# Varying an antibody Fv against an NADH dehydrogenase subunit

The target was the respiratory-chain NADH dehydrogenase 24 Kd subunit from Bacillota, possibly a single domain of it.

Target sequence: MLIIQVCVGSSCFLRGSKKIITEIERLIAEFQLGDKILLKGCFCHEKCTGGVTVTAGEKFFTGVTPQDVEELFKQKILPAIKGDTECL

Starting Fv, numbered sequentially along each chain: VH: QVQLQQSRAELARPGASVKMSCKASGYTSTNFVIQWVKQRPGQALEWIGYIYLKSGITKNNQKFKDKATLTADKSSSTAYMQLSSLTSDDSAVYYCARNGSPKGYWGQGTTLTVSS VL: DIVLTQSPAILSVTPGDSVSLSCRASQSIGNFLHWYQQRSHESPRLLITYATTRASGIPSRFSGNGSGTDFTLNINSVETEDFGMYFCQQFDSYPYTFGGGTKLEIK

All structures and binding outcomes below were predicted computationally, not measured.

## Heavy-chain Y52H + G100P, light-chain Y50F

Following these changes, the complex showed essentially unchanged predicted binding, and the starting design remained the incumbent. In CDR-H2, His52 kept tyrosine's contacts with target Glu25 and Arg26 but lost Ala29. Light-chain Phe50, lacking a hydroxyl, gave up a hydrogen bond to the target's Phe31 backbone. New hydrogen bonds from heavy-chain Asn31 and Asn99 may have compensated.

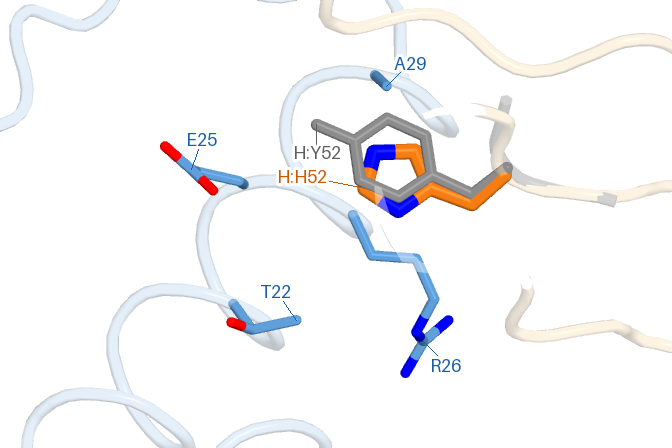
Heavy-chain Y52H (old side chain gray, new orange) is shown with target Glu25, Arg26 and Ala29 (blue). Dashes in these pictures mark polar contacts in a single prediction; only those that persist from model to model count as bonds in the text.

## Heavy-chain F32L, light-chain F32Y + Y94W

In simulations, this design was predicted to bind far less favorably than the incumbent. It could not be placed reliably, leaving its contacts unknown. Light-chain Phe32 had rested against target Phe31, Leu78 and Lys82, while Tyr94 in CDR-L3 had hydrogen-bonded to target Glu30. Tryptophan's greater bulk and missing hydroxyl may have disrupted that bond.

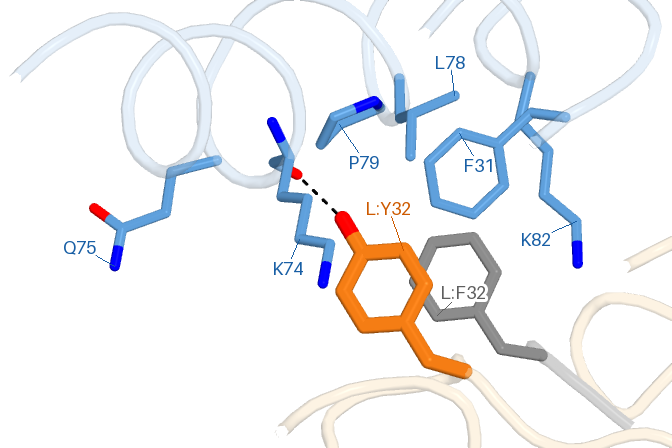
Light-chain F32Y is shown with target Phe31, Leu78 and Lys82.

## Heavy-chain Y50H + Y52R + S55N

Carrying Y50H + Y52R + S55N, the binder was severely impaired in predicted binding relative to the incumbent. No dependable arrangement emerged. Heavy-chain Tyr50 had hydrogen-bonded to target Arg26 and Glu30, which the shorter histidine might not reach. Arg52 would also have brought positive charge near target Arg26.

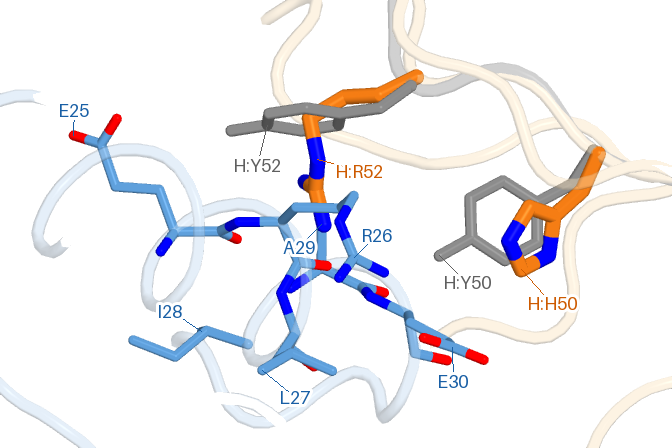
Heavy-chain Y52R + Y50H is overlaid on the earlier pose, with target Glu25, Arg26, Ala29 and Glu30.

## Heavy-chain S101L, light-chain F32L + A55L

According to the model, these changes likely enhanced binding, and the design became the incumbent. Their own contacts explained little: heavy-chain Leu101 only grazed target Gln32, light-chain Leu55 made no lasting contact, and light-chain Leu32 retained only target Leu78. The benefit may have been indirect, since light-chain Thr49 and Tyr94 gained hydrogen bonds to target Gln32 and Glu70, respectively.

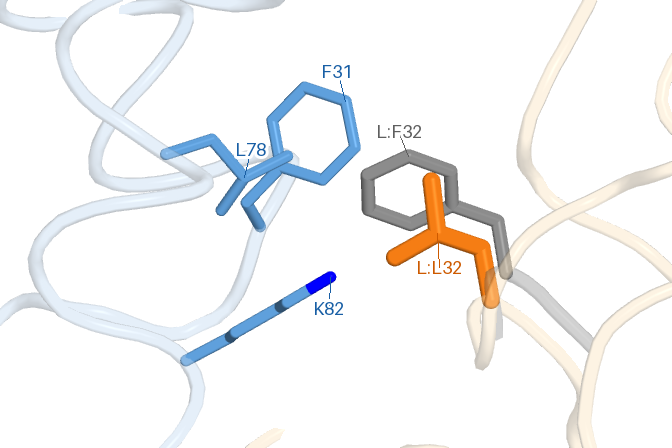
Light-chain F32L is shown with target Phe31, Leu78 and Lys82.

## Heavy-chain Y52E + K54R + S55F

Predicted engagement of the target by this design waned sharply, and the incumbent stood. The binding geometry was uncertain. Heavy-chain Tyr52 had lain against target Glu25, Arg26 and Ala29, and Lys54 had formed a salt bridge with Glu25. Arginine preserved the charge, but Glu52 replaced a broad ring with an acid that Glu25 could repel.

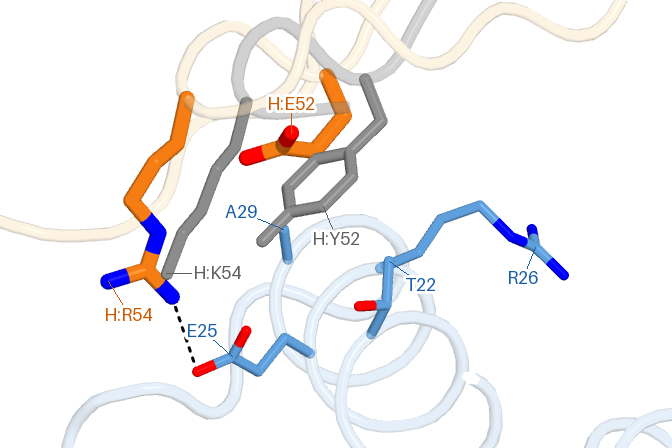
Heavy-chain Y52E + K54R is shown with target Glu25, Arg26 and Ala29.

## Heavy-chain S55A + I57Q + K59W

Following S55A + I57Q + K59W, the modelled complex showed greatly impaired binding. In CDR-H2, Gln57 traded isoleucine's contact with target Arg26 for a hydrogen bond to Glu23. Trp59 removed lysine's repulsion with Arg26, but also its salt bridge to target Glu70. Light-chain Tyr94 switched from Glu70 to Arg26. Together, the losses apparently outweighed the gains, so the changes were discarded.

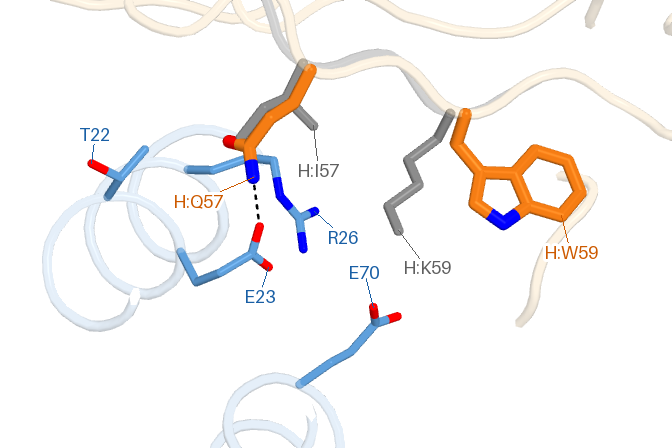
Heavy-chain I57Q + K59W is shown with target Glu23, Arg26 and Glu70.

## Heavy-chain S55I, light-chain T49V + T53P

In simulations, this design was predicted to bind less favorably than the incumbent. At light-chain framework position 49, valine matched threonine's shape but could not hydrogen-bond to target Gln32. Pro53 in CDR-L2 lost threonine's contact with target Leu88, and heavy-chain Ile55 stayed peripheral. Light-chain Tyr94 also lost its bond to target Glu30, which may have contributed.

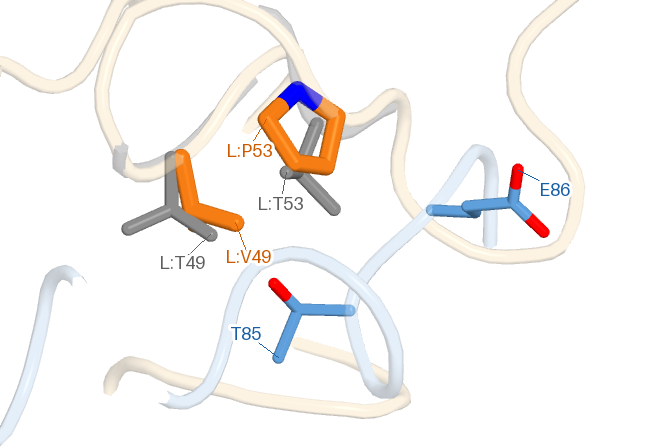
Light-chain T53P + T49V is shown with target Thr85 and Glu86, with the old binder overlaid on the new pose.

## Heavy-chain F32Y + Y52E + S55Q

Carrying F32Y + Y52E + S55Q, the binder was predicted to be much poorer than the incumbent. Its position on the target was unresolved. Heavy-chain Phe32 and Ser55 had made only marginal contacts, so suspicion fell again on Y52E. Histidine's earlier tolerance suggested that position 52 preferred a ring to a charge, although the charged variants also altered Ser55.

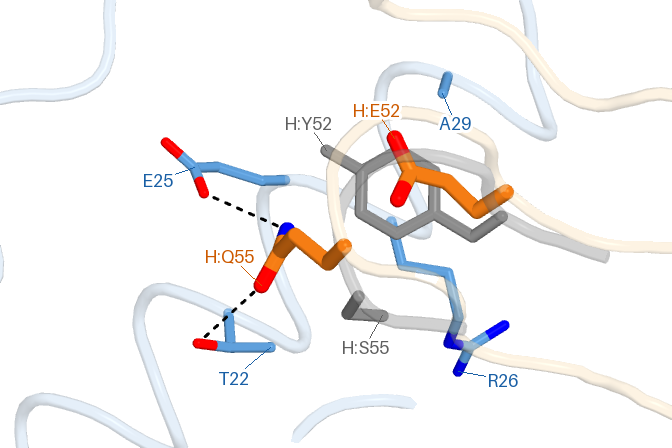
Heavy-chain Y52E + S55Q is shown with target Thr22, Glu25, Arg26 and Ala29.

## Heavy-chain I57M, light-chain F91V + Y94S

The model indicated that these changes likely diminished binding substantially, leaving the incumbent in place. Heavy-chain Met57 preserved the contact with target Arg26, but CDR-L3 lost two aromatic rings. Val91 scarcely reached target Phe31, and Ser94 lost tyrosine's bonds to target Glu30 and Glu70. Serine's hydroxyl probably sat too close to the backbone to substitute.

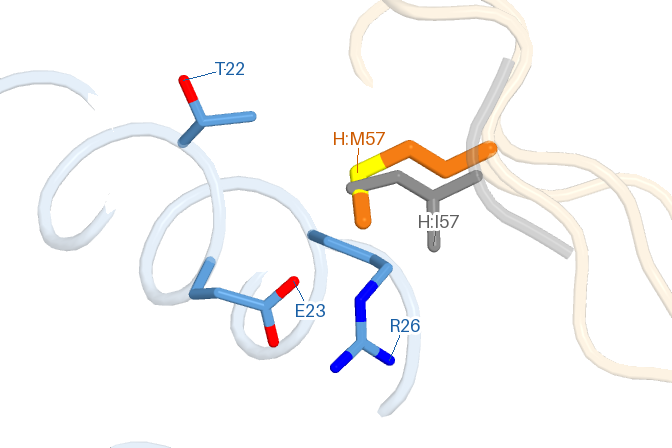
Heavy-chain I57M is shown with target Thr22, Glu23 and Arg26.

## Heavy-chain G100K, light-chain Y50Q + Y94H

Modelled engagement by this design weakened relative to the incumbent. Light-chain Gln50 kept the bond to the target's Phe31 backbone and added one to Lys36, while heavy-chain Lys100 only brushed target Gln32. Light-chain His94 still hydrogen-bonded to target Glu30, but lost tyrosine's close fit against it and the bond to Glu70, plausibly through shorter reach.

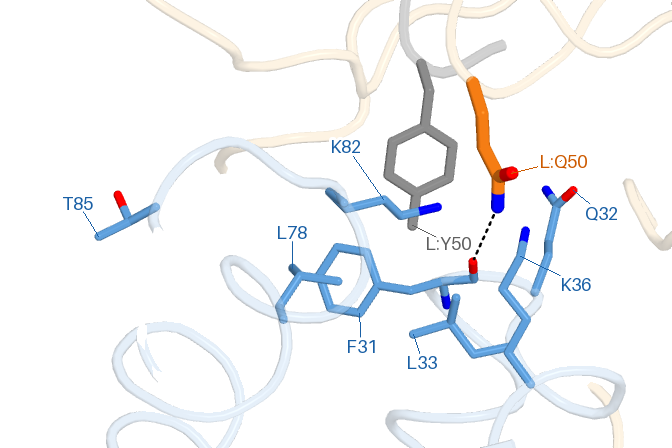
Light-chain Y50Q is shown with target Phe31, Gln32 and Lys36.

## Light-chain L32F + D92E + Y94L

Following L32F + D92E + Y94L, the complex showed impaired predicted binding, and the incumbent was retained. Restoring Phe32 in CDR-L1 recovered contact with target Phe31, while Glu92 remained marginal. Leu94 could not hydrogen-bond to target Glu30 or Glu70. Placing a hydrocarbon beside those carboxylates was the likeliest cost.

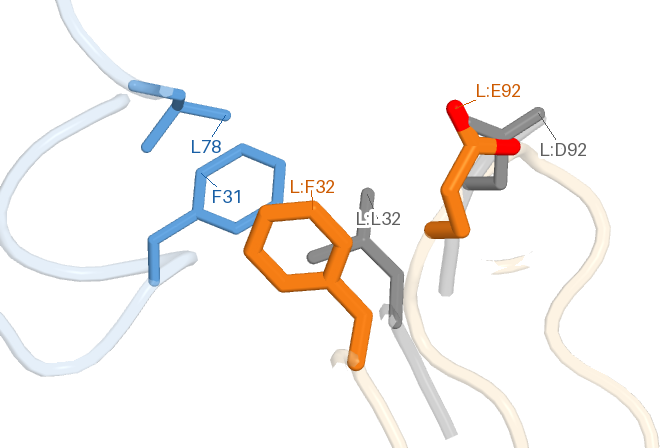
Light-chain L32F + D92E is shown with target Phe31 and Leu78.

## Light-chain Y50I + Y94L + Y96S

In simulations, the Y50I + Y94L + Y96S design was predicted to bind far less favorably than the incumbent. Ile50 lost the bond to the target's Phe31 backbone, and neither Leu94 nor Ser96 hydrogen-bonded to target Glu30. The drop exceeded that of the previous Y94L design, consistent with the CDR-L3 tyrosines sharing the work of holding Glu30.

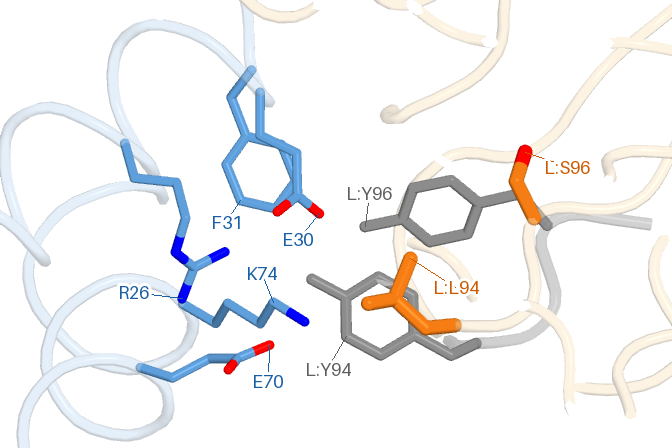
Light-chain Y94L + Y96S is shown with target Glu30, Phe31 and Glu70.

## Light-chain L32W + Y94D + Y96K

Carrying these changes, the binder fell far below the incumbent in predicted binding. The model found no trustworthy placement. Asp94 would have faced the like-charged target Glu30 and Glu70, and Trp32 might have crowded target Leu78. Lys96 could in principle pair with Glu30, but did not rescue the combination.

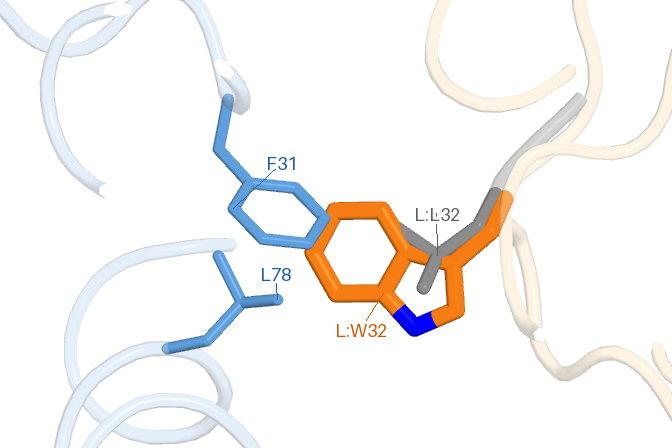
Light-chain L32W is overlaid on the earlier pose, with target Phe31 and Leu78.

## Heavy-chain P102D, light-chain N31K + F91Y

By the model's account, these changes likely enhanced binding, making this design the incumbent. In CDR-H3, Asp102 formed a salt bridge with target Lys36 where proline had made no stable contact. Light-chain Lys31 exchanged asparagine's contact with target Lys82 for a salt bridge to Asp84. Light-chain Tyr91 stayed against target Phe31 and added a backbone hydrogen bond with Lys74.

The pose shifted, bringing heavy-chain Leu101 against target Phe31 while breaking the salt bridges of heavy-chain Lys54 and Lys59. Charge complementarity and the new fit may both have helped, but no change was tested alone.

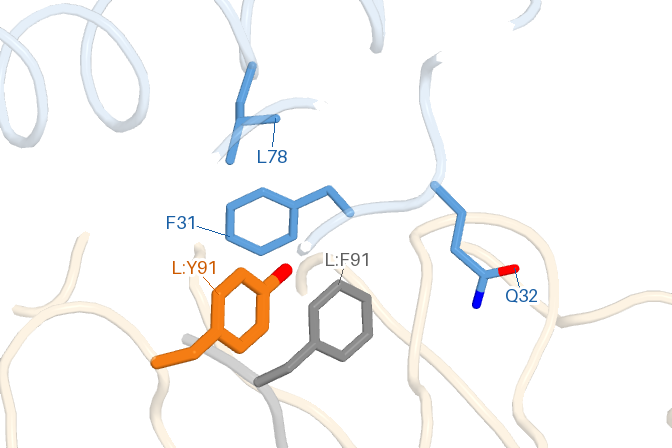
Light-chain F91Y is shown with target Phe31, Gln32 and Leu78.

## Heavy-chain G100S + K103R, light-chain Y50F

Predicted engagement by this design persisted about unchanged, so the incumbent stayed. Light-chain Phe50 lost tyrosine's hydrogen bond to target Asp84 but settled against Leu78, Pro79 and Lys82. Heavy-chain Ser100 fitted against target Phe31 and Gln32, while Arg103 made no sustained contact. Added surface contact may have offset lost polar interactions.

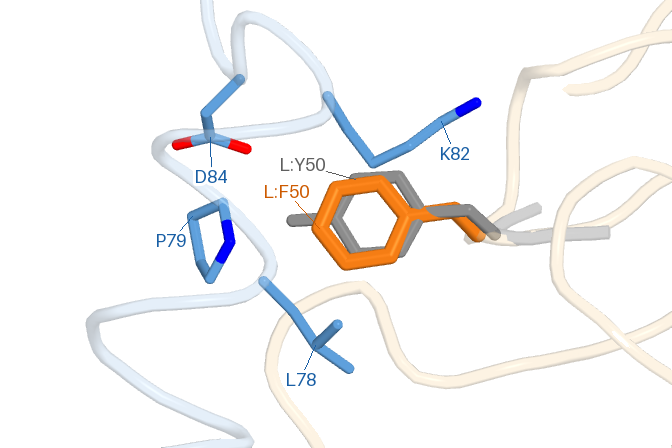
Light-chain Y50F is shown with target Leu78, Pro79, Lys82 and Asp84.

## Light-chain K31M + L32N + D92S

Following K31M + L32N + D92S, the modelled complex showed roughly unchanged binding, and the incumbent was kept. Met31 lost the salt bridge to target Asp84, Asn32 loosened contact with Lys74, and Ser92 lost hydrogen bonds to Lys74 and Gln75. Light-chain Tyr50 gained contact with target Leu78 but lost its Asp84 bond. The contacts did not readily explain this tolerance, which suggested that these interactions were dispensable.

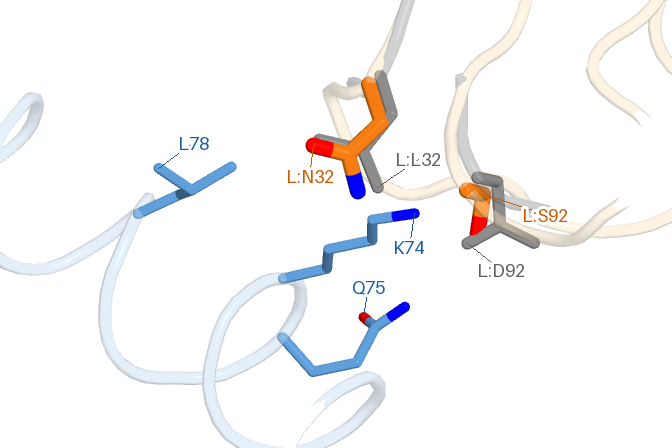
Light-chain L32N + D92S is shown with target Lys74, Gln75 and Leu78.

## Heavy-chain S101L + P102D, light-chain N31K + F32L + A55L + F91Y

The best design combined these changes. Its predicted binding far exceeded that of the starting design, with moderate confidence in the interface.

Final sequence: VH: QVQLQQSRAELARPGASVKMSCKASGYTSTNFVIQWVKQRPGQALEWIGYIYLKSGITKNNQKFKDKATLTADKSSSTAYMQLSSLTSDDSAVYYCARNGLDKGYWGQGTTLTVSS VL: DIVLTQSPAILSVTPGDSVSLSCRASQSIGKLLHWYQQRSHESPRLLITYATTRLSGIPSRFSGNGSGTDFTLNINSVETEDFGMYFCQQYDSYPYTFGGGTKLEIK

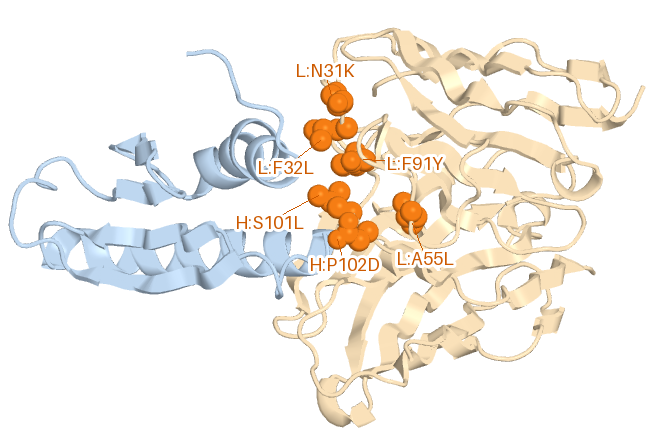
The final complex shows the target in pale blue, the binder in pale orange and the changed side chains as orange spheres.

## What the predictions favored

The predictions favored tyrosines around the target helix bearing Arg26 and Glu30. Heavy-chain Tyr50 and light-chain Tyr96 hydrogen-bonded to Glu30, while light-chain Tyr94 finally bridged Arg26 and Glu70. Every design replacing any of these tyrosines fared worse, though always with other changes present.

The preferred binder also placed a ring at heavy-chain 52 over target Glu25, Arg26 and Ala29, and a hydrophobic side chain at heavy-chain 57 against Arg26. An aromatic residue at light-chain 91 and leucine at heavy-chain 101 covered target Phe31. An acid at heavy-chain 102 complemented target Lys36, whereas light-chain 31, 32, 50 and 92 appeared more permissive.

The predictions argued against charge at heavy-chain 52, shrinking the CDR-L3 aromatics, and aliphatic or acidic side chains facing target Glu30 and Glu70.